Shaping a nanobody against a sensor histidine kinase

A tryptophan on one strand was the most distinctive residue of this site, with two prolines, an arginine and a glutamate for company. It belonged to an Actinomycetes sensor histidine kinase, perhaps a single domain of it.

The target: LRAPADALEPWPPERFEIAVDDLLDAHRSLGGTVELTRSGTPVTLSGEQANALQRALQEALSNARRHAPGAPVTATLAWHDDRVQLSVRNPLASARPAGAPGGGYGLIGMRERFESLPRGGSATVQDADGWFTLRAEAGLR

The starting nanobody: QVQLQESGGGLVQAGGSLRLSCAASGNIRSLRVMGWYRQAPGKEREFVAAIIGDTRTVYADSVKGRFTISRDNAKNTVYLQMNSLKPEDTAVYYCASFGDPYWGQGTQVTVSS

Predicted complex (target, then binder):
């Protein structure tokens, strides 16, 4: 019964890139460090695609501040003909209490959000070799 | 594949100094974000310092003002100058590549009282 207005309106690439920059700036204002590498040519996204990517980046940055305070987050945003990919990586620096890996990142909801996109998508996390990596993608064609 | 080799560790008295080196080799895709972690016995690895590009640096609060990270791009080498060392700095120090995620083998630093 509810449809967010942003989810229904297409996002020109300029709007999405500003939203990404705003998230990076917010992370930095909270004492975080992030290095984003961009590649390819941005295109218009559906509101659902833009929201999914924006939320994924926001959640990844928030979790990096909790688990790896002070350390750089490294991220990539790569535009291909058939998809756009977001990668966010931080080192694993904190003690790991007894519990499931990735439980605090909201992966199940994120995976469902990307898999429900009109042109498909995916989201995965890896906790391997002292690194946490989120990979998310949205299909474009 | 990137390989990272640390050197320069050893035994030093509290208040002393050491300089660690990390030489990078292999099929290098990106060394833009490089840094150092350390792991004391029975503890998890913790962040020490990172360098981004040529000059932008980030330090853990516990080492600010005492440690300096730098790099020599011609040699693909990152350095950690450690001054005013304390026994709490005793650990294995690991070099790390953040963009292409890789850990070195580690070098032992021991600071005696």
């Amino acid at each position: 019964l509810r449809a967010p207005a942003d989810a229904l309106e297409p996002w020109p690439p300029e709007r999405f890139e500003i939203a990404v920059d705003d998230l990076l700036d917010a992370h930095r204002s909270l004492g975080g460090t992030v290095e984003l590498t961009r590649s390819g040519t941005p295109v218009t996204l559906s509101g659902e695609q833009a929201n999914a990517l924006q939320r994924a980046l926001q959640e990844a940055l928030s979790n990096a501040r909790r688990h790896a305070p002070g350390a750089p987050v490294t991220a990539t945003l790569a535009w291909h003909d058939d998809r756009v990919q977001l990668s966010v990586r931080n080192p694993l620096a904190s003690a790991r209490p007894a519990g499931a890996p990735g439980g605090g990142y909201g992966l199940i909801g994120m995976r469902e959000r990307f898999e429900s996109l009109p042109r498909g998508g995916s989201a995965t996390v890896q906790d391997a070799d002292g690194w946490f990596t989120l990979r998310a993608e949205a299909g474009l064609r | 594949q990137v390989q990272l080799q640390e050197s320069g560790g050893g035994l030093v008295q509290a208040g002393g100094s050491l300089r660690l080196s990390c030489a990078a080799s292999g099929n290098i895709r990106s060394l833009r974000v490089m840094g150092w972690y350390r792991q004391a016995p029975g503890k998890e690895r913790e962040f020490v310092a990172a360098i981004i590009g040529d000059t932008r640096t980030v330090y853990a609060d516990s080492v600010k003002g005492r440690f300096t990270i730098s790099r020599d791009n011609a040699k693909n080498t990152v350095y950690l100058q450690m001054n005013s060392l304390k026994p709490e700095d005793t650990a294995v120090y690991y070099c790390a590549s953040f963009g292409d995620p890789y850990w070195g083998q580690g070098t032992q630093v021991t600071v005696s009282s």

Residues are numbered sequentially, not by an antibody scheme. Every structure and outcome here was computed, and none was measured at the bench.

The first design combined R32->K in CDR1 with G99->N in CDR3. R32 had formed a salt bridge with target E35, and G99 a backbone hydrogen bond to target R89. The modelled interaction got stronger, and this became the parent sequence. Both contacts persisted, so they did not reveal which mutation helped.

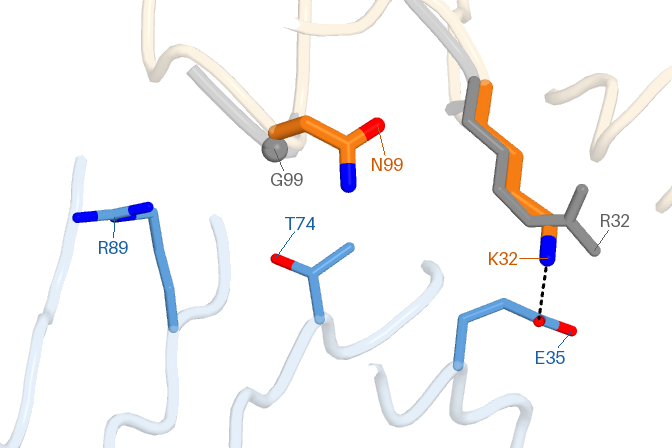
R32->K and G99->N near target E35, T74 and R89, with old side chains gray, new ones orange and target residues blue. Dashes in these pictures mark polar contacts in a single prediction; the description keeps to bonds found in a majority of the models.

Next came S97->D, at a CDR3 serine that only grazed target W131. It was predicted to bind worse. D97 found no steady partner, and although binder W103 gained contact with target G130, binder R45 lost a backbone hydrogen bond to target A93. The aspartate may have unsettled the loop.

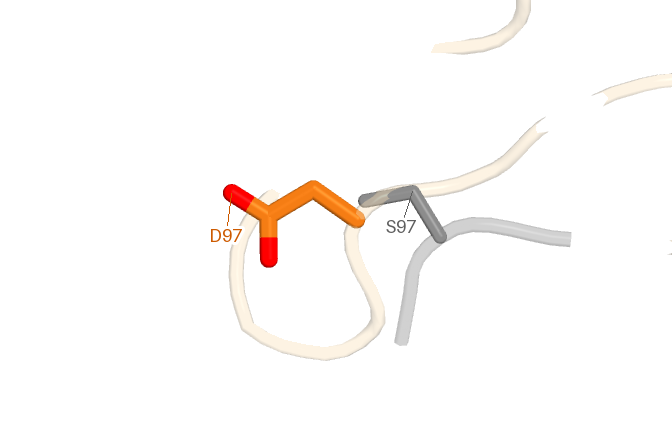
S97->D, with no target residue close enough to draw.

Another design paired N99->D with Y102->F. N99 had bonded to target R89 through the backbone, while Y102 brushed target W131. The result was a predicted gain and a new parent sequence. D99 kept the bond and also rested against target T74, while F102 stayed peripheral. A negative charge near R89 might have helped, but neither mutation was tested alone.

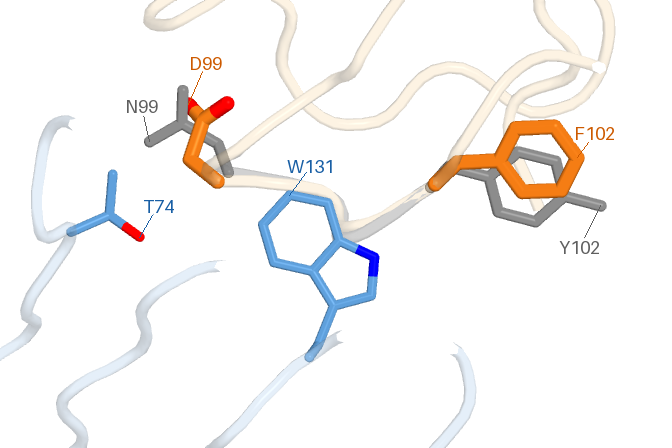
N99->D and Y102->F with target T74 and W131.

S97->G then came with F98->L. S97 was marginal to the interface, whereas F98 lay against target P72, P91 and W131 and made a backbone hydrogen bond to T74. The predicted loss was large, with no reliable bound arrangement. Leucine may have filled the ring's space poorly, or glycine may have loosened the loop.

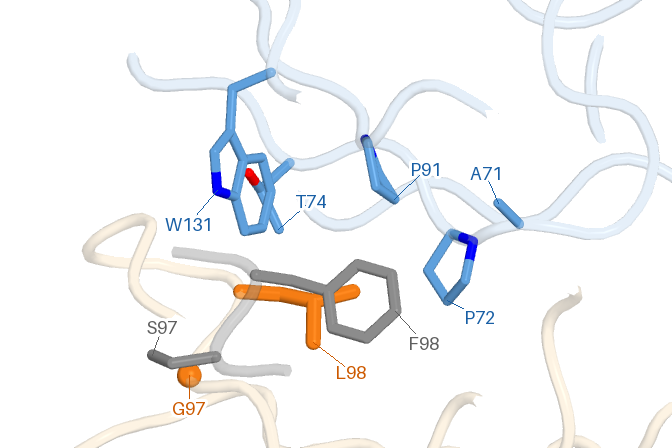
S97->G and F98->L with target A71, P72, T74, P91 and W131.

D99->L and P101->D altered the residues touching target T74 and R89, and target R89 and W131, respectively. The modelled interaction got much weaker, and the nanobody could not be placed with confidence. Putting a carboxylate against the tryptophan was one possible cost, and removing one near the arginine another.

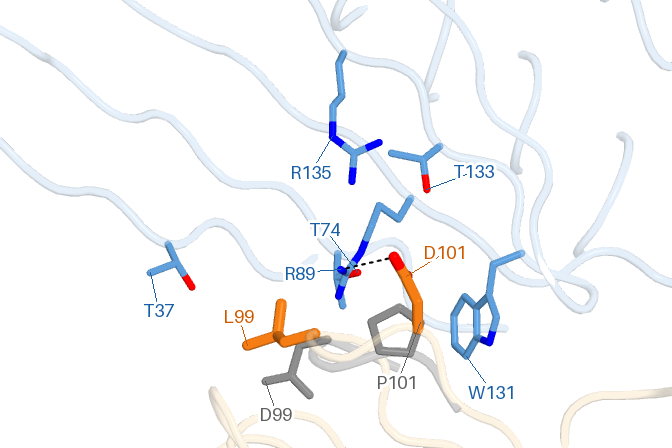
D99->L and P101->D with target T37, T74, R89, W131, T133 and R135.

F98->D and F102->H replaced the ring among the target's prolines and tryptophan, and the ring skimming W131. The predicted effect was strongly negative. D98 touched target T74 and bonded to R89 through the backbone, but left P72, P91 and W131, while H102 remained marginal. Binder K32 also lost its salt bridge. A small charged group probably suited this nonpolar patch badly.

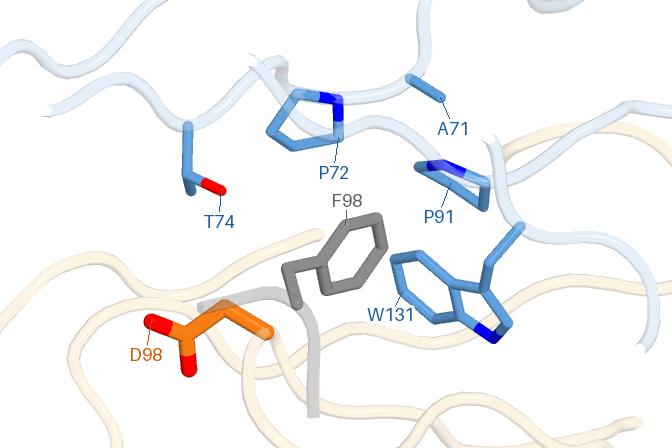
F98->D with target A71, P72, T74, P91 and W131.

The following design joined A50->S, where CDR2 met target P72, to S97->E at the edge of W131. It was predicted to bind far worse. Both positions kept their contacts, and binder K32 gained a hydrogen bond to target T37, but binder F98 lost its backbone bond to T74. A hydroxyl against proline or another acid at 97 could have been responsible.

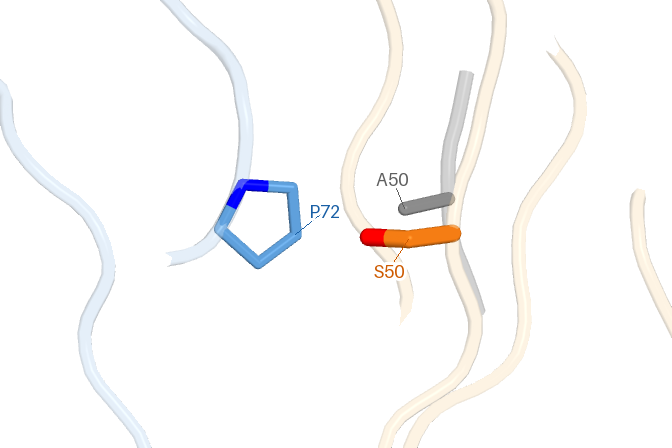
A50->S with target P72.

P101->G removed a proline that leaned on target R89 and W131. The modelled interaction got stronger, and the mutation entered the parent sequence. G101 traded that packing for a backbone hydrogen bond to W131. Unlike proline, glycine has a backbone NH and great flexibility, which probably let the loop settle against the target strand.

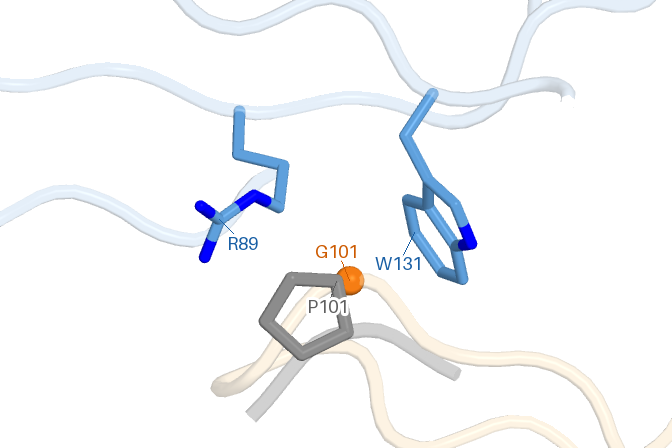
P101->G with target R89 and W131.

Then came D99->E and D100->N. In this parent, D99 held its backbone bond to target R89, and D100 hardly reached that arginine. Predicted binding was essentially unchanged. E99 retained the bond and touched target T74, while N100 stayed at the fringe. A contact through the backbone apparently tolerated the longer side chain.

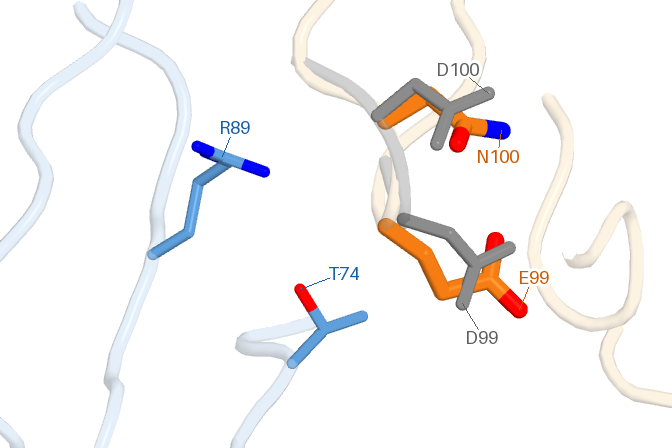
D99->E and D100->N with target T74 and R89.

K32->R and R56->K exchanged the two basic residues paired with target E35. The predicted effect was neutral. Both salt bridges survived, though R32 no longer packed against the glutamate, suggesting that either positive side chain could serve.

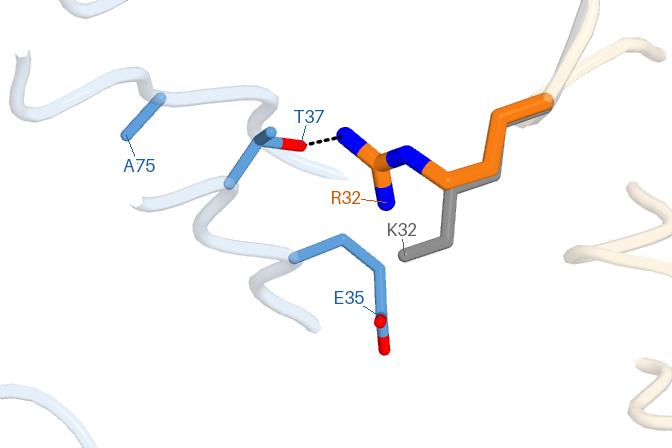
K32->R with target E35, T37 and A75.

A50->F enlarged the alanine resting on target P72. This brought a predicted loss. F50 kept P72 and reached target T33, but binder Y37 lost target A71, and binder F47 lost G70 and A71. The ring probably wedged the framework away from that loop.

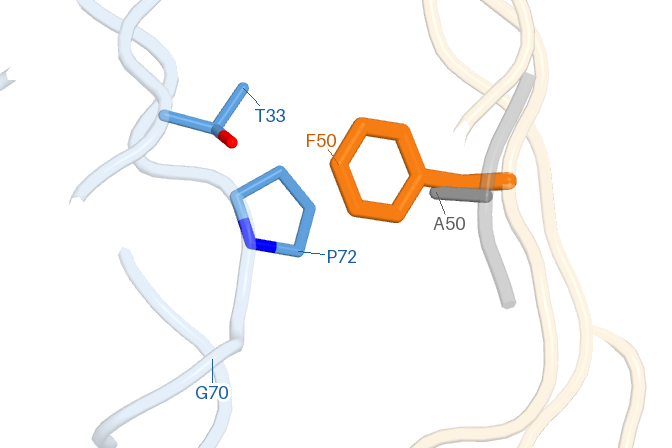
A50->F with target T33, G70 and P72.

F102->M changed a residue in only glancing contact with target W131. The design was predicted to bind about as well as its parent. Methionine touched just as lightly, as suited a peripheral position, and the loss of binder K32's packing on target E35 carried no evident cost.

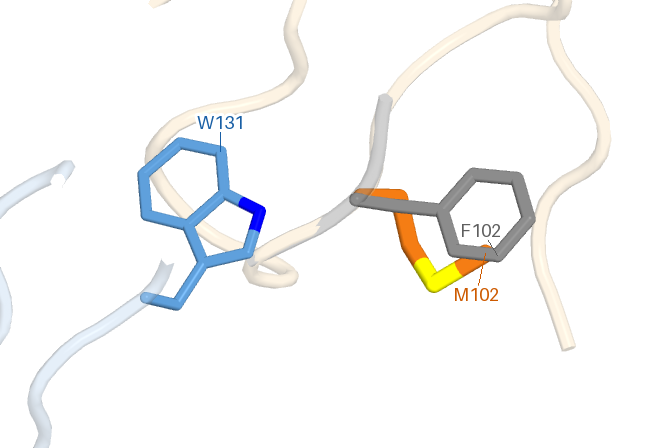
F102->M with target W131.

A50->L and F98->M changed two residues that shared target P72, with F98 also covering P91 and W131. The modelled interaction got far weaker. L50 still touched P72, but M98 left it, packing on T74, P91 and W131 and switching its backbone bond from T74 to R89. Binder K32 and V33 both lost target E35. Extra bulk at 50, the missing ring, or both may have shifted the nanobody.

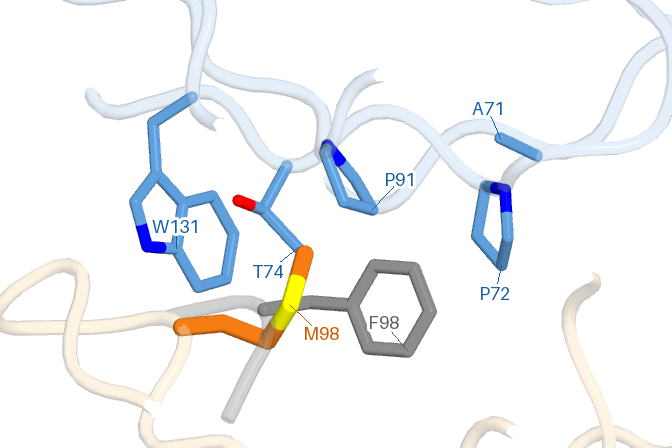
F98->M with target A71, P72, T74, P91 and W131.

A96->K changed a CDR3 alanine lying against target W131. The predicted loss was severe, and no dependable complex emerged. There was probably no room for a long, charged side chain beside the indole ring.

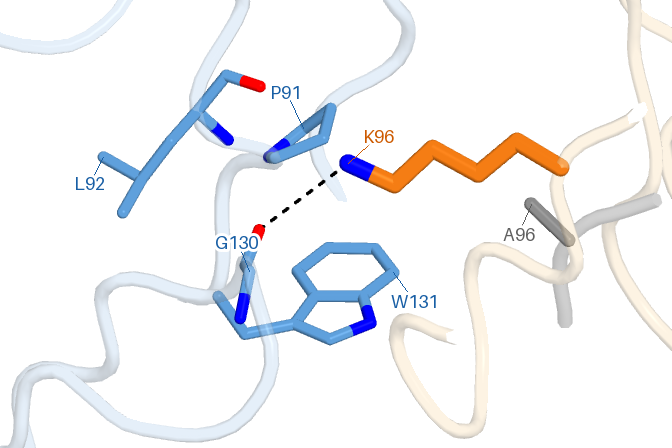
A96->K with target P91, L92, G130 and W131.

K32->H and G101->Q replaced a salt bridge partner of target E35 and the glycine bonded to target W131. The design was predicted to bind much worse. H32 made a hydrogen bond in place of the salt bridge. Q101 kept the backbone bond, packed on R89 and W131 and bonded to target T133, yet binder F98 and D99 lost their backbone bonds. The glutamine may have displaced the loop, although histidine's weaker charge could also have mattered.

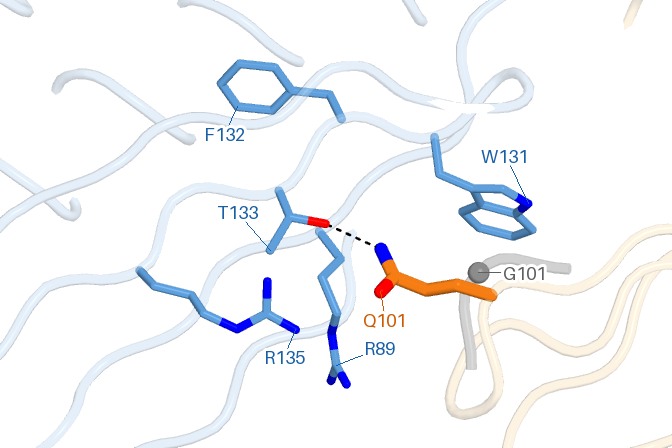
G101->Q with target R89, W131, F132, T133 and R135.

I52->S, at a CDR2 residue lying against target E35, was combined with F98->L among the target's prolines and tryptophan. The predicted effect was sharply negative, leaving no trustworthy binding geometry. Lost packing at either position could explain it, though every design lacking F98 had fared badly.

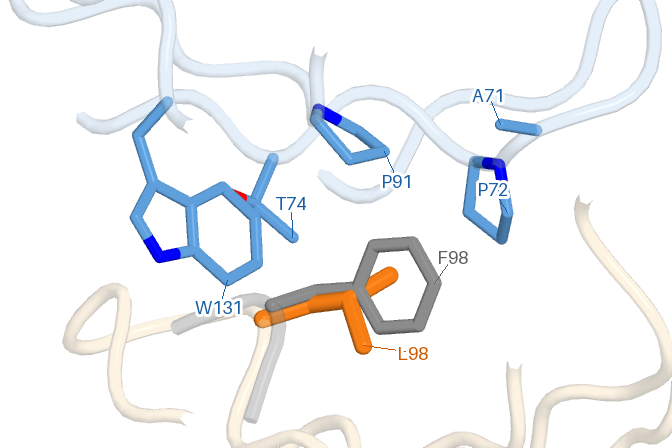
F98->L with target A71, P72, T74, P91 and W131.

R56->T and D100->A changed a salt bridge partner of target E35 and a residue just grazing target R89. Predicted binding held about level. T56 made no steady contact, and A100 remained marginal. That salt bridge seemed dispensable, perhaps because binder K32 still paired with E35.

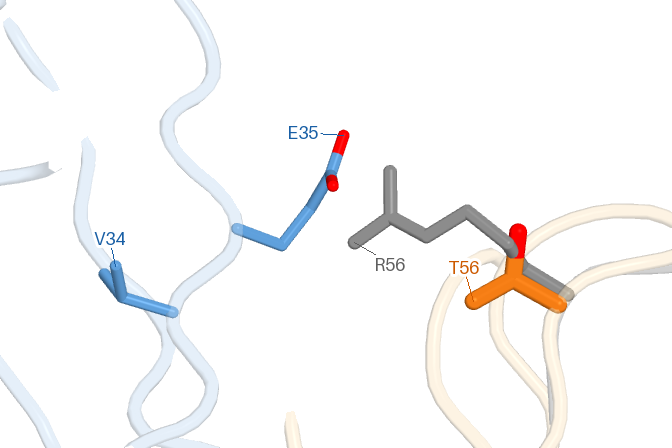
R56->T with target V34 and E35.

The best design was the one that introduced P101->G. It carried K32, D99, G101 and F102, and was predicted to bind far better than the start, with a confidently modelled interface.

Its sequence: QVQLQESGGGLVQAGGSLRLSCAASGNIRSLKVMGWYRQAPGKEREFVAAIIGDTRTVYADSVKGRFTISRDNAKNTVYLQMNSLKPEDTAVYYCASFDDGFWGQGTQVTVSS

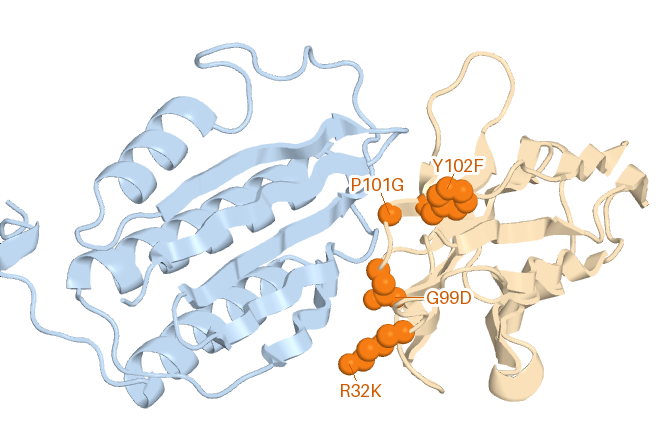
The whole final complex, with the target pale blue, the binder pale orange and side chains differing from the start as orange spheres.

So what did this target want? The predictions favored covering its P72, P91 and W131 with nonpolar groups: phenylalanine at binder position 98, flanked by Y37, F47 and W103, with small alanines at 50 and 96. They favored a CDR3 backbone able to bond to target T74, R89 and W131, with an acid at 99, glycine at 101 and serine retained at 97. At target E35, they favored lysine or arginine at 32, alongside the packing of V33 and I52, while positions 56, 100 and 102 appeared more forgiving.

The predictions argued against bulk at 50, lysine at 96 and acid at 97. Replacing F98 also looked costly, though it was never changed alone. Above all, new contacts brought no predicted benefit in designs that gave up the backbone bonds or framework packing already in place.